Scientist: This site mixes hydrophobic side chains with exposed backbone groups, so a binder has to cover a greasy surface while satisfying hydrogen bonds. It belongs to a RelE/ParE family toxin of a type II toxin-antitoxin system from Xanthomonadaceae.

The target sequence is: MTLQLARRALELGELPAMGKRLERYRPADVRELLERPYRLIYRVTQTQVEILTVLHYRQLMPADLADLHD

The starting design, a 93-residue minibinder, is: SKVVGPESEKNTVTLTMPDGKVYTLEQEAYLVEDNGKLYLVVKYKVTDPNGNVTEREIREEVPKDLSEKEMRALMFGAKMEVALMVQAEIDRQ

In silico complex, binder last:
């Protein structure tokens, strides 16, 4: 199967505003999108959207991301 | 050929596997105009837990009449898709 990056990118690229915000990381705007079996974790700032990691659905958040709580 | 559109933003993703092994994905997405066509390019580098590095590049033609907002969405979405692809490749090892 040929992965067509552009088609997938267009579908995914409208998602930053639609992802579920993770309250535990406030005041940082950290969100997740579900792309089975994965969770895309990203941070929204005034100027950009930054991908932080990809996790499996059951995977605990890595310690370095947990440090975003302040 | 020329790089066009919004400025490229580099992104580093730390991929920590369930067994604790850590991979690092460094990626940059940008648009290139060549022969009147527009291409989406993603360059990326994966460093495995042993420090071995694999570098890859993906190029695909995209519609030429995108707004700046659409170009930004495309570039961000491309980085999301590459991160998913890299995670899936790691899982198959």
């Amino acid at each position: 199967m040929t992965l067509q990056l552009a088609r997938r990118a267009l579908e995914l690229g409208e998602l930053p505003a639609m992802g579920k915000r993770l309250e535990r990381y406030r005041p940082a705007d950290v969100r997740e999108l579900l792309e089975r079996p994965y969770r895309l974790i990203y941070r929204v700032t005034q100027t950009q959207v930054e991908i932080l990691t990809v996790l499996h659905y059951r995977q605990l958040m890595p310690a370095d991301l947990a440090d975003l709580h302040d | 050929s020329k790089v066009v559109g919004p400025e490229s933003e580099k992104n580093t993703v730390t991929l920590t596997m369930p067994d604790g092994k850590v991979y690092t994905l460094e990626q940059e997405a940008y648009l290139v105009e060549d022969n009147g066509k527009l291409y989406l390019v993603v360059k990326y580098k994966v460093t495995d837990p042993n420090g071995n590095v694999t570098e890859r590049e993906i190029r695909e033609e995209v519609p030429k009449d995108l707004s700046e907002k659409e170009m930004r969405a495309l570039m961000f979405g491309a980085k999301m898709e590459v991160a998913l692809m890299v995670q899936a490749e790691i899982d198959r090892q």

Colleague: All structures and outcomes here come from computation, not from experiment. The binder's first strand pairs with the target strand around Leu52, while its helix lies across target Leu5, Tyr38, Leu40 and Ile51.

Scientist: What happens with histidine in place of binder Thr16 and glutamine in place of Glu70?

Colleague: The pair is predicted to improve binding. His16, on the first strand, keeps the backbone hydrogen bond to target Gln59, and adds contact with Pro62 and a hydrogen bond to Asp64. In the helix, Gln70 rests on target Leu10, where glutamate had no steady partner. Either could be responsible, and both enter the working design.

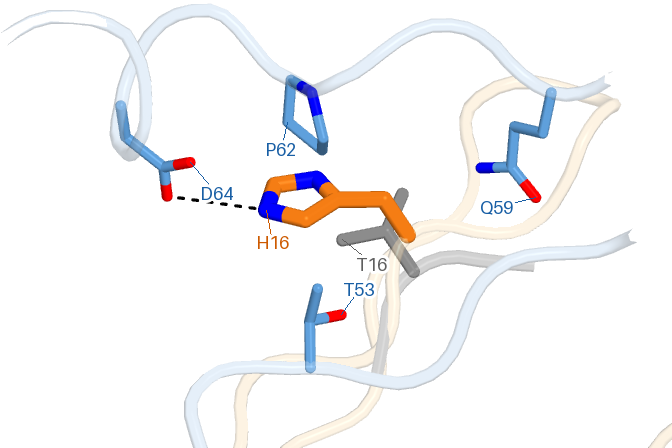
Histidine in place of Thr16 near target Gln59, Pro62 and Asp64, with the old side chain gray, the new one orange and target residues blue. Dashes in these pictures mark polar contacts in a single prediction; some don't hold up in repeat predictions, and the text doesn't count them.

Scientist: What about phenylalanine in place of Leu66 and glutamate in place of Ala83?

Colleague: Predicted affinity falls sharply, and no reliable bound arrangement emerges. Loop residue Leu66 only grazes target Leu10, while helical Ala83 sits at the fringe of target Leu40, Ile51 and Val54. Burying a charge there could be costly, but the phenylalanine may also contribute. Neither is kept.

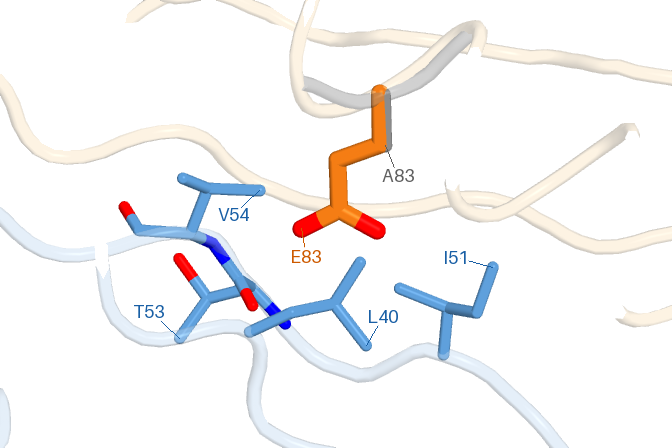
Glutamate in place of Ala83, overlaid on the earlier design's pose beside target Leu40, Ile51 and Val54.

Scientist: And valine in place of Pro63, with leucine in place of Gln87?

Colleague: This variant is predicted to impair binding. Position 63, in a loop, has no lasting target contact either way. Leu87 retains the helix's contacts with target Tyr38 and Val54 and adds Leu55, but binder Asn11 and Thr14 lose their hydrogen bonds to the backbone of Ile51 and Leu52. Weaker strand pairing may outweigh the extra packing, so the pair is dropped.

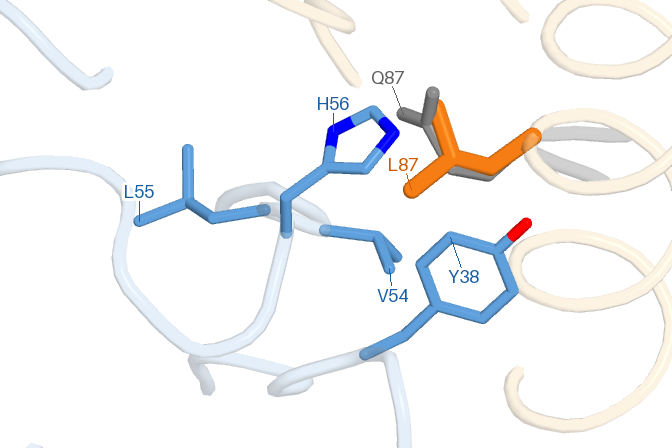
Leucine in place of Gln87, with target Tyr38, Val54 and Leu55.

Scientist: How does arginine in place of Gln87 fare?

Colleague: Predicted affinity increases. Arginine still lies against target Tyr38 and Val54, and now hydrogen bonds to Gln59 and the Val54 backbone. Its long stem and polar tip seem to suit this mixed surface, even though binder Pro18 and Asp91 lose contacts with target His56. Arg87 joins the working design.

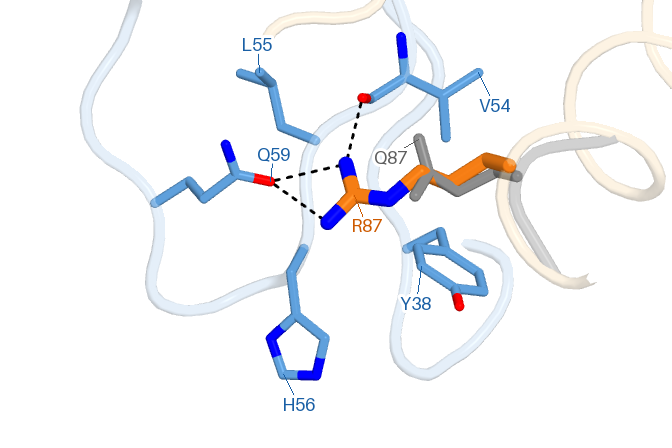
Arginine in place of Gln87, with target Tyr38, Val54, His56 and Gln59.

Scientist: Suppose the helix has valine in place of Ala78 and arginine in place of Ala88.

Colleague: Predicted affinity stays about level. Val78 reaches target Leu5, where alanine only brushed Leu3 and Ala6. Arg88 keeps the contact with target Tyr38 but brings its positive charge near Arg8. The binder shifts, and gains and losses may cancel. Both alanines stay.

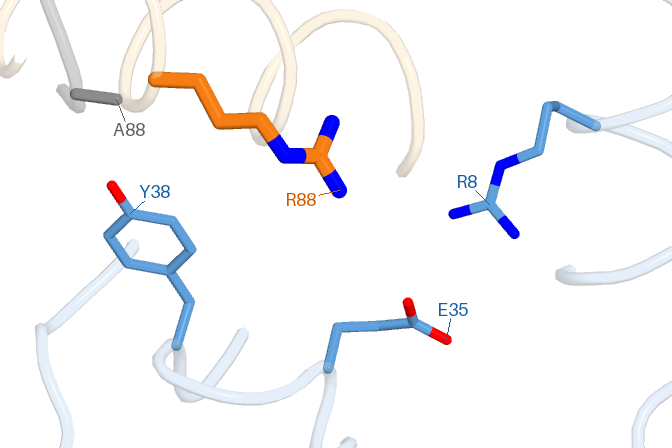
Arginine in place of Ala88, near target Arg8, Glu35 and Tyr38.

Scientist: What of arginine in place of Glu81 and glutamate in place of Asp91?

Colleague: Together they are predicted to destabilize the complex. Glu81, in the helix, accepts hydrogen bonds from the backbone of target Gln4 and Leu5. Arginine loses these and approaches the like charge of Arg8, although it forms a salt bridge with Glu35. Glu91 preserves the hydrogen bond to target Tyr38 but not the packing against it. Either substitution could be costly, and neither is adopted.

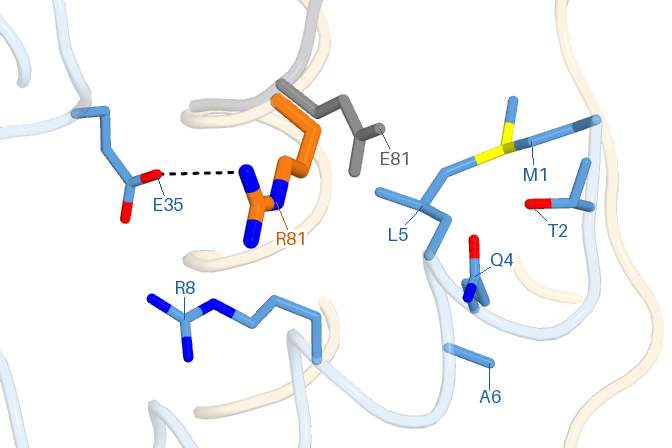
Arginine in place of Glu81, with target Gln4, Leu5, Arg8 and Glu35.

Scientist: Does leucine in place of Met80 matter?

Colleague: It is predicted to be harmless, without a clear gain. From the helix, both side chains touch target Met18, Leu40 and Ile51, and leucine trades Leu33 for Leu5. This hydrophobic pocket apparently accepts either shape. The working design keeps methionine.

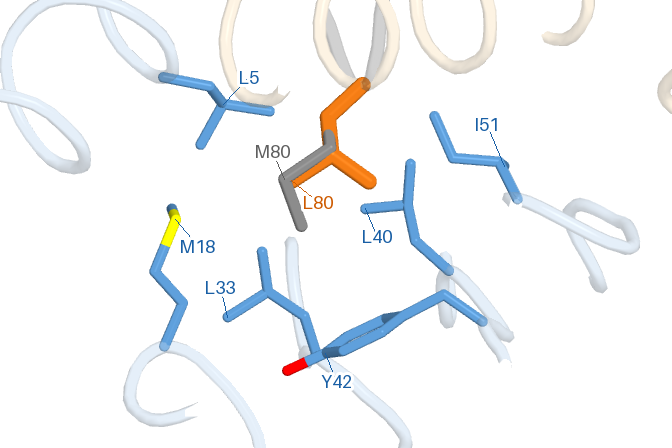
Leucine in place of Met80, among target Leu5, Met18, Leu33, Leu40 and Ile51.

Scientist: And leucine in place of Asn11, on the first strand?

Colleague: Predicted binding hardly changes. Asparagine touches target Ile51 and hydrogen bonds to its backbone, whereas leucine leans on Glu50. That bond therefore looks dispensable on its own, though Asn11 stays.

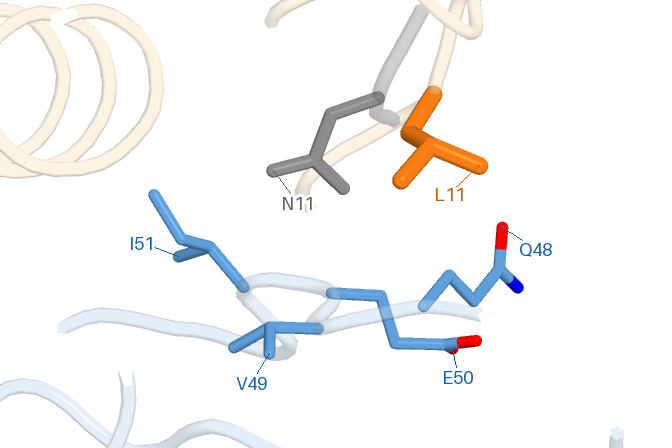
Leucine in place of Asn11, beside target Glu50 and Ile51.

Scientist: What about phenylalanine in place of Thr12 and leucine in place of Ala73?

Colleague: The predicted effect is neutral. Strand position 12 only skims target Ile51 with either side chain. In the helix, Leu73 extends alanine's contact with target Ala9 to Leu10, Gly13, Glu14 and Leu15. The wider contact brings no evident benefit, and neither is retained.

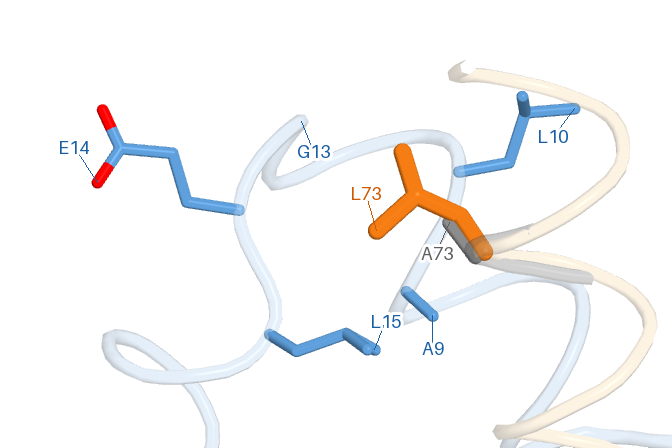
Leucine in place of Ala73, with target Ala9, Leu10, Gly13, Glu14 and Leu15.

Scientist: How about leucine in place of Phe76?

Colleague: The complex is predicted to be about as stable as before. Leucine preserves this helix position's contacts with target Leu15, Val49 and Ile51 but loses Tyr42, and binder Met80 slips off Leu33. Hydrophobic coverage seems to matter more than an aromatic ring. Phe76 remains.

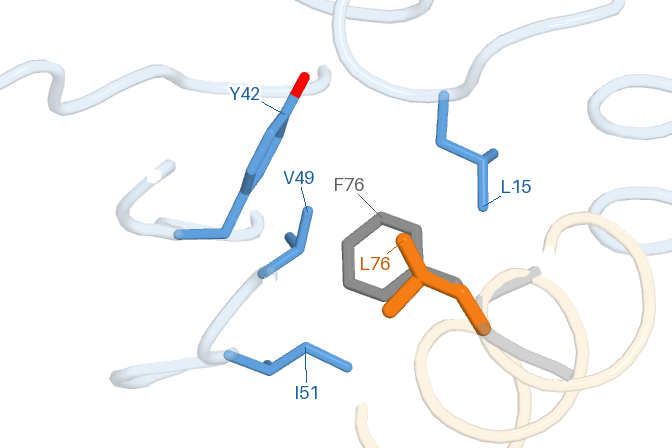
Leucine in place of Phe76, with target Leu15, Tyr42, Val49 and Ile51.

Scientist: What does aspartate in place of Glu81 do?

Colleague: It is predicted to stabilize the complex. Aspartate keeps the backbone hydrogen bonds to target Gln4 and Leu5, adds one to Ala6, and nestles against Leu3, Gln4 and Leu5. Binder Met80 also gains contact with Leu5. The shorter side chain probably positions its carboxylate better to cap the exposed amides at the start of the target helix. Asp81 is carried forward.

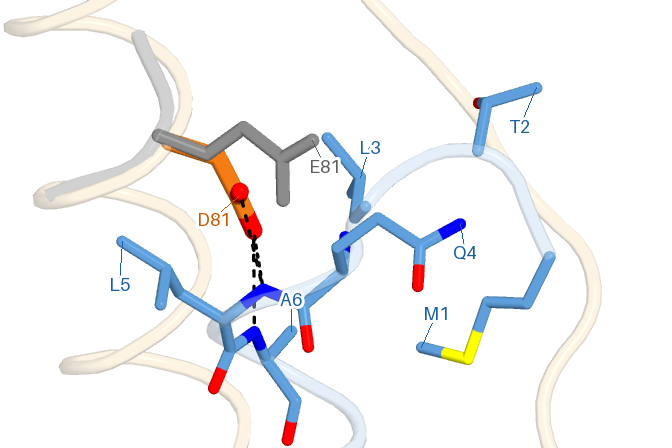
Aspartate in place of Glu81, beside target Leu3, Gln4, Leu5 and Ala6.

Scientist: And glutamate in place of Pro18?

Colleague: Predicted affinity neither rises nor falls appreciably. This loop position still touches target Gln59 and gains a salt bridge with Arg58, while binder Asp91 stops packing against Tyr38. A salt bridge may be worth little if water competes for both charges. Proline stays.

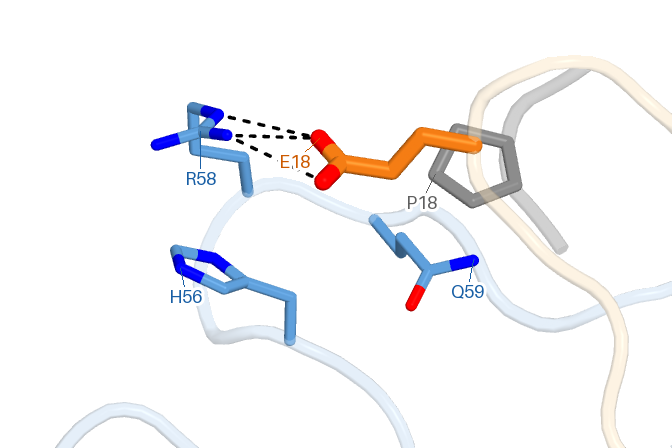
Glutamate in place of Pro18, near target Arg58 and Gln59.

Scientist: Suppose there is tyrosine in place of Ala78 and tyrosine in place of Asp81.

Colleague: That combination is predicted to be harmful. Tyr78 gains packing against target Ala6 and Ala9. Tyr81 touches target Met1 and Leu5 but gives up aspartate's backbone hydrogen bonds, and binder Lys69 loses its bond to the Gly13 backbone. Losing the helix cap is a plausible cause, though Tyr78 may share the blame. Both are set aside.

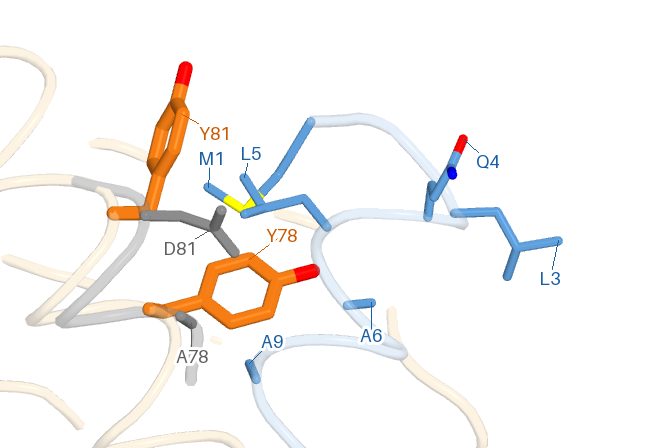
Tyrosines in place of Ala78 and Asp81, with target Met1, Leu5, Ala6 and Ala9.

Scientist: What about leucine in place of Ala73 by itself?

Colleague: Predicted affinity is essentially unchanged. Leucine reaches beyond target Ala9 to Gly13, Glu14 and Leu15, and binder Met80 picks up Leu15 too. The contacts do not explain why this brings no gain. Ala73 stays.

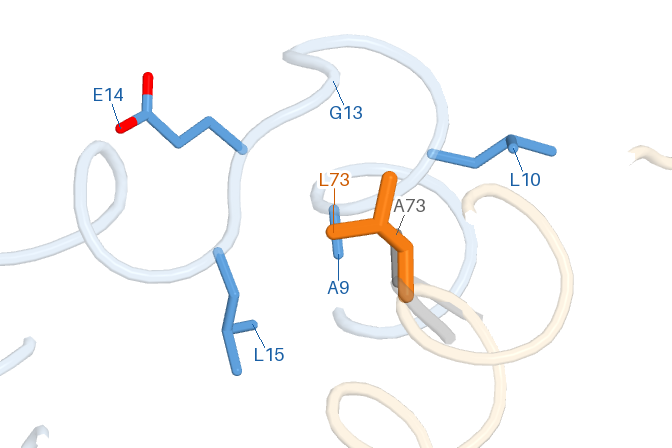
Leucine in place of Ala73 alone, with target Ala9, Gly13, Glu14 and Leu15.

Scientist: And lysine in place of the binder's Leu40, on its third strand?

Colleague: Predicted affinity decreases steeply. Leucine rests against target Leu3, whereas lysine finds no stable partner. The binder moves, and its Glu60, Lys69 and Gln70 lose contacts with target Leu3, Gly13 and Leu10, respectively. A charge here probably disrupts hydrophobic packing that helps seat the binder. Leucine is retained.

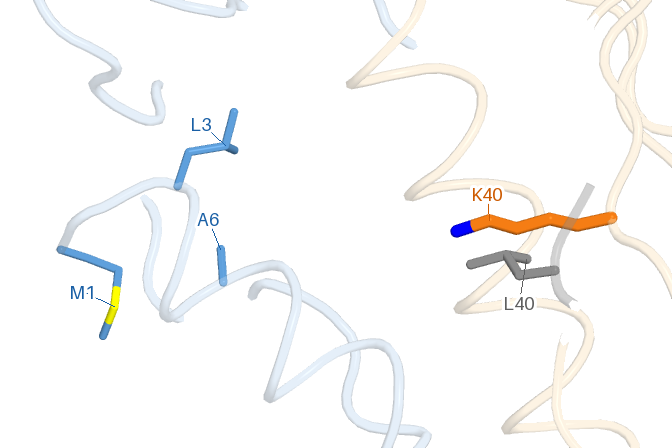
Lysine in place of binder Leu40, near target Met1, Leu3 and Ala6.

Scientist: How does asparagine in place of Gln27 fare?

Colleague: It is predicted to make little difference. Glutamine, on the second strand, only just reaches target Ile51, and the shorter asparagine makes no persistent contact. The position looks peripheral, and Gln27 stays.

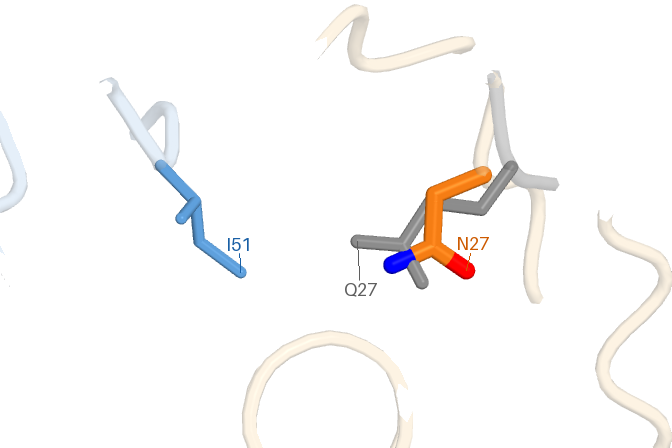
Asparagine in place of Gln27, near target Ile51.

Scientist: What happens with proline in place of Met80 and phenylalanine in place of Arg87?

Colleague: They are predicted to impair binding severely, with no trustworthy model of the complex. Proline could distort the helix and vacate the pocket around target Leu40 and Ile51. Phenylalanine cannot supply arginine's hydrogen bonds to target Val54 and Gln59. Their effects cannot be separated, and neither is kept.

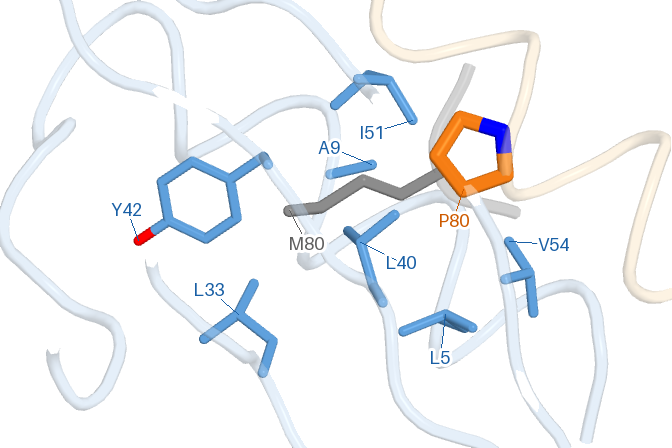
Proline in place of Met80, with target Leu5, Leu33, Leu40, Tyr42 and Ile51.

Scientist: Which design comes out best overall?

Colleague: The working design with His16, Gln70, Asp81 and Arg87. Its predicted binding is far better than the starting design's, and its interface is modelled with confidence, although His16 no longer shows the contacts with target Pro62 and Asp64.

Its sequence is: SKVVGPESEKNTVTLHMPDGKVYTLEQEAYLVEDNGKLYLVVKYKVTDPNGNVTEREIREEVPKDLSEKQMRALMFGAKMDVALMVRAEIDRQ

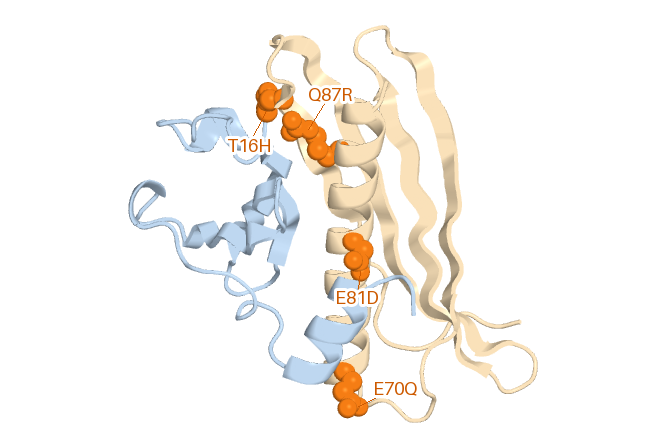
The whole final complex, with the target pale blue, the binder pale orange and side chains that differ from the start as orange spheres.

Scientist: So what does this target want from a binder?

Colleague: The predictions favor a strand that pairs with target Leu52 and Thr53 through binder Thr14, alongside a hydrophobic helix face. Binder positions 76 and 80 suit sizeable nonpolar side chains, with leucine tolerated at either, while Leu74 and Leu84 extend the coverage and Leu40 meets target Leu3. At the margins, they favor aspartate at 81 to cap the target helix and arginine at 87 to bond with target Val54 and Gln59. His16 and Gln70 are supported only as a pair.

They argue against lysine at binder position 40. Less certainly, because these came in pairs, they disfavor glutamate at 83, proline at 80, and losing either the carboxylate at 81 or the polar tip at 87. Extra bulk at 73 or a salt bridge from 18 offers no predicted advantage.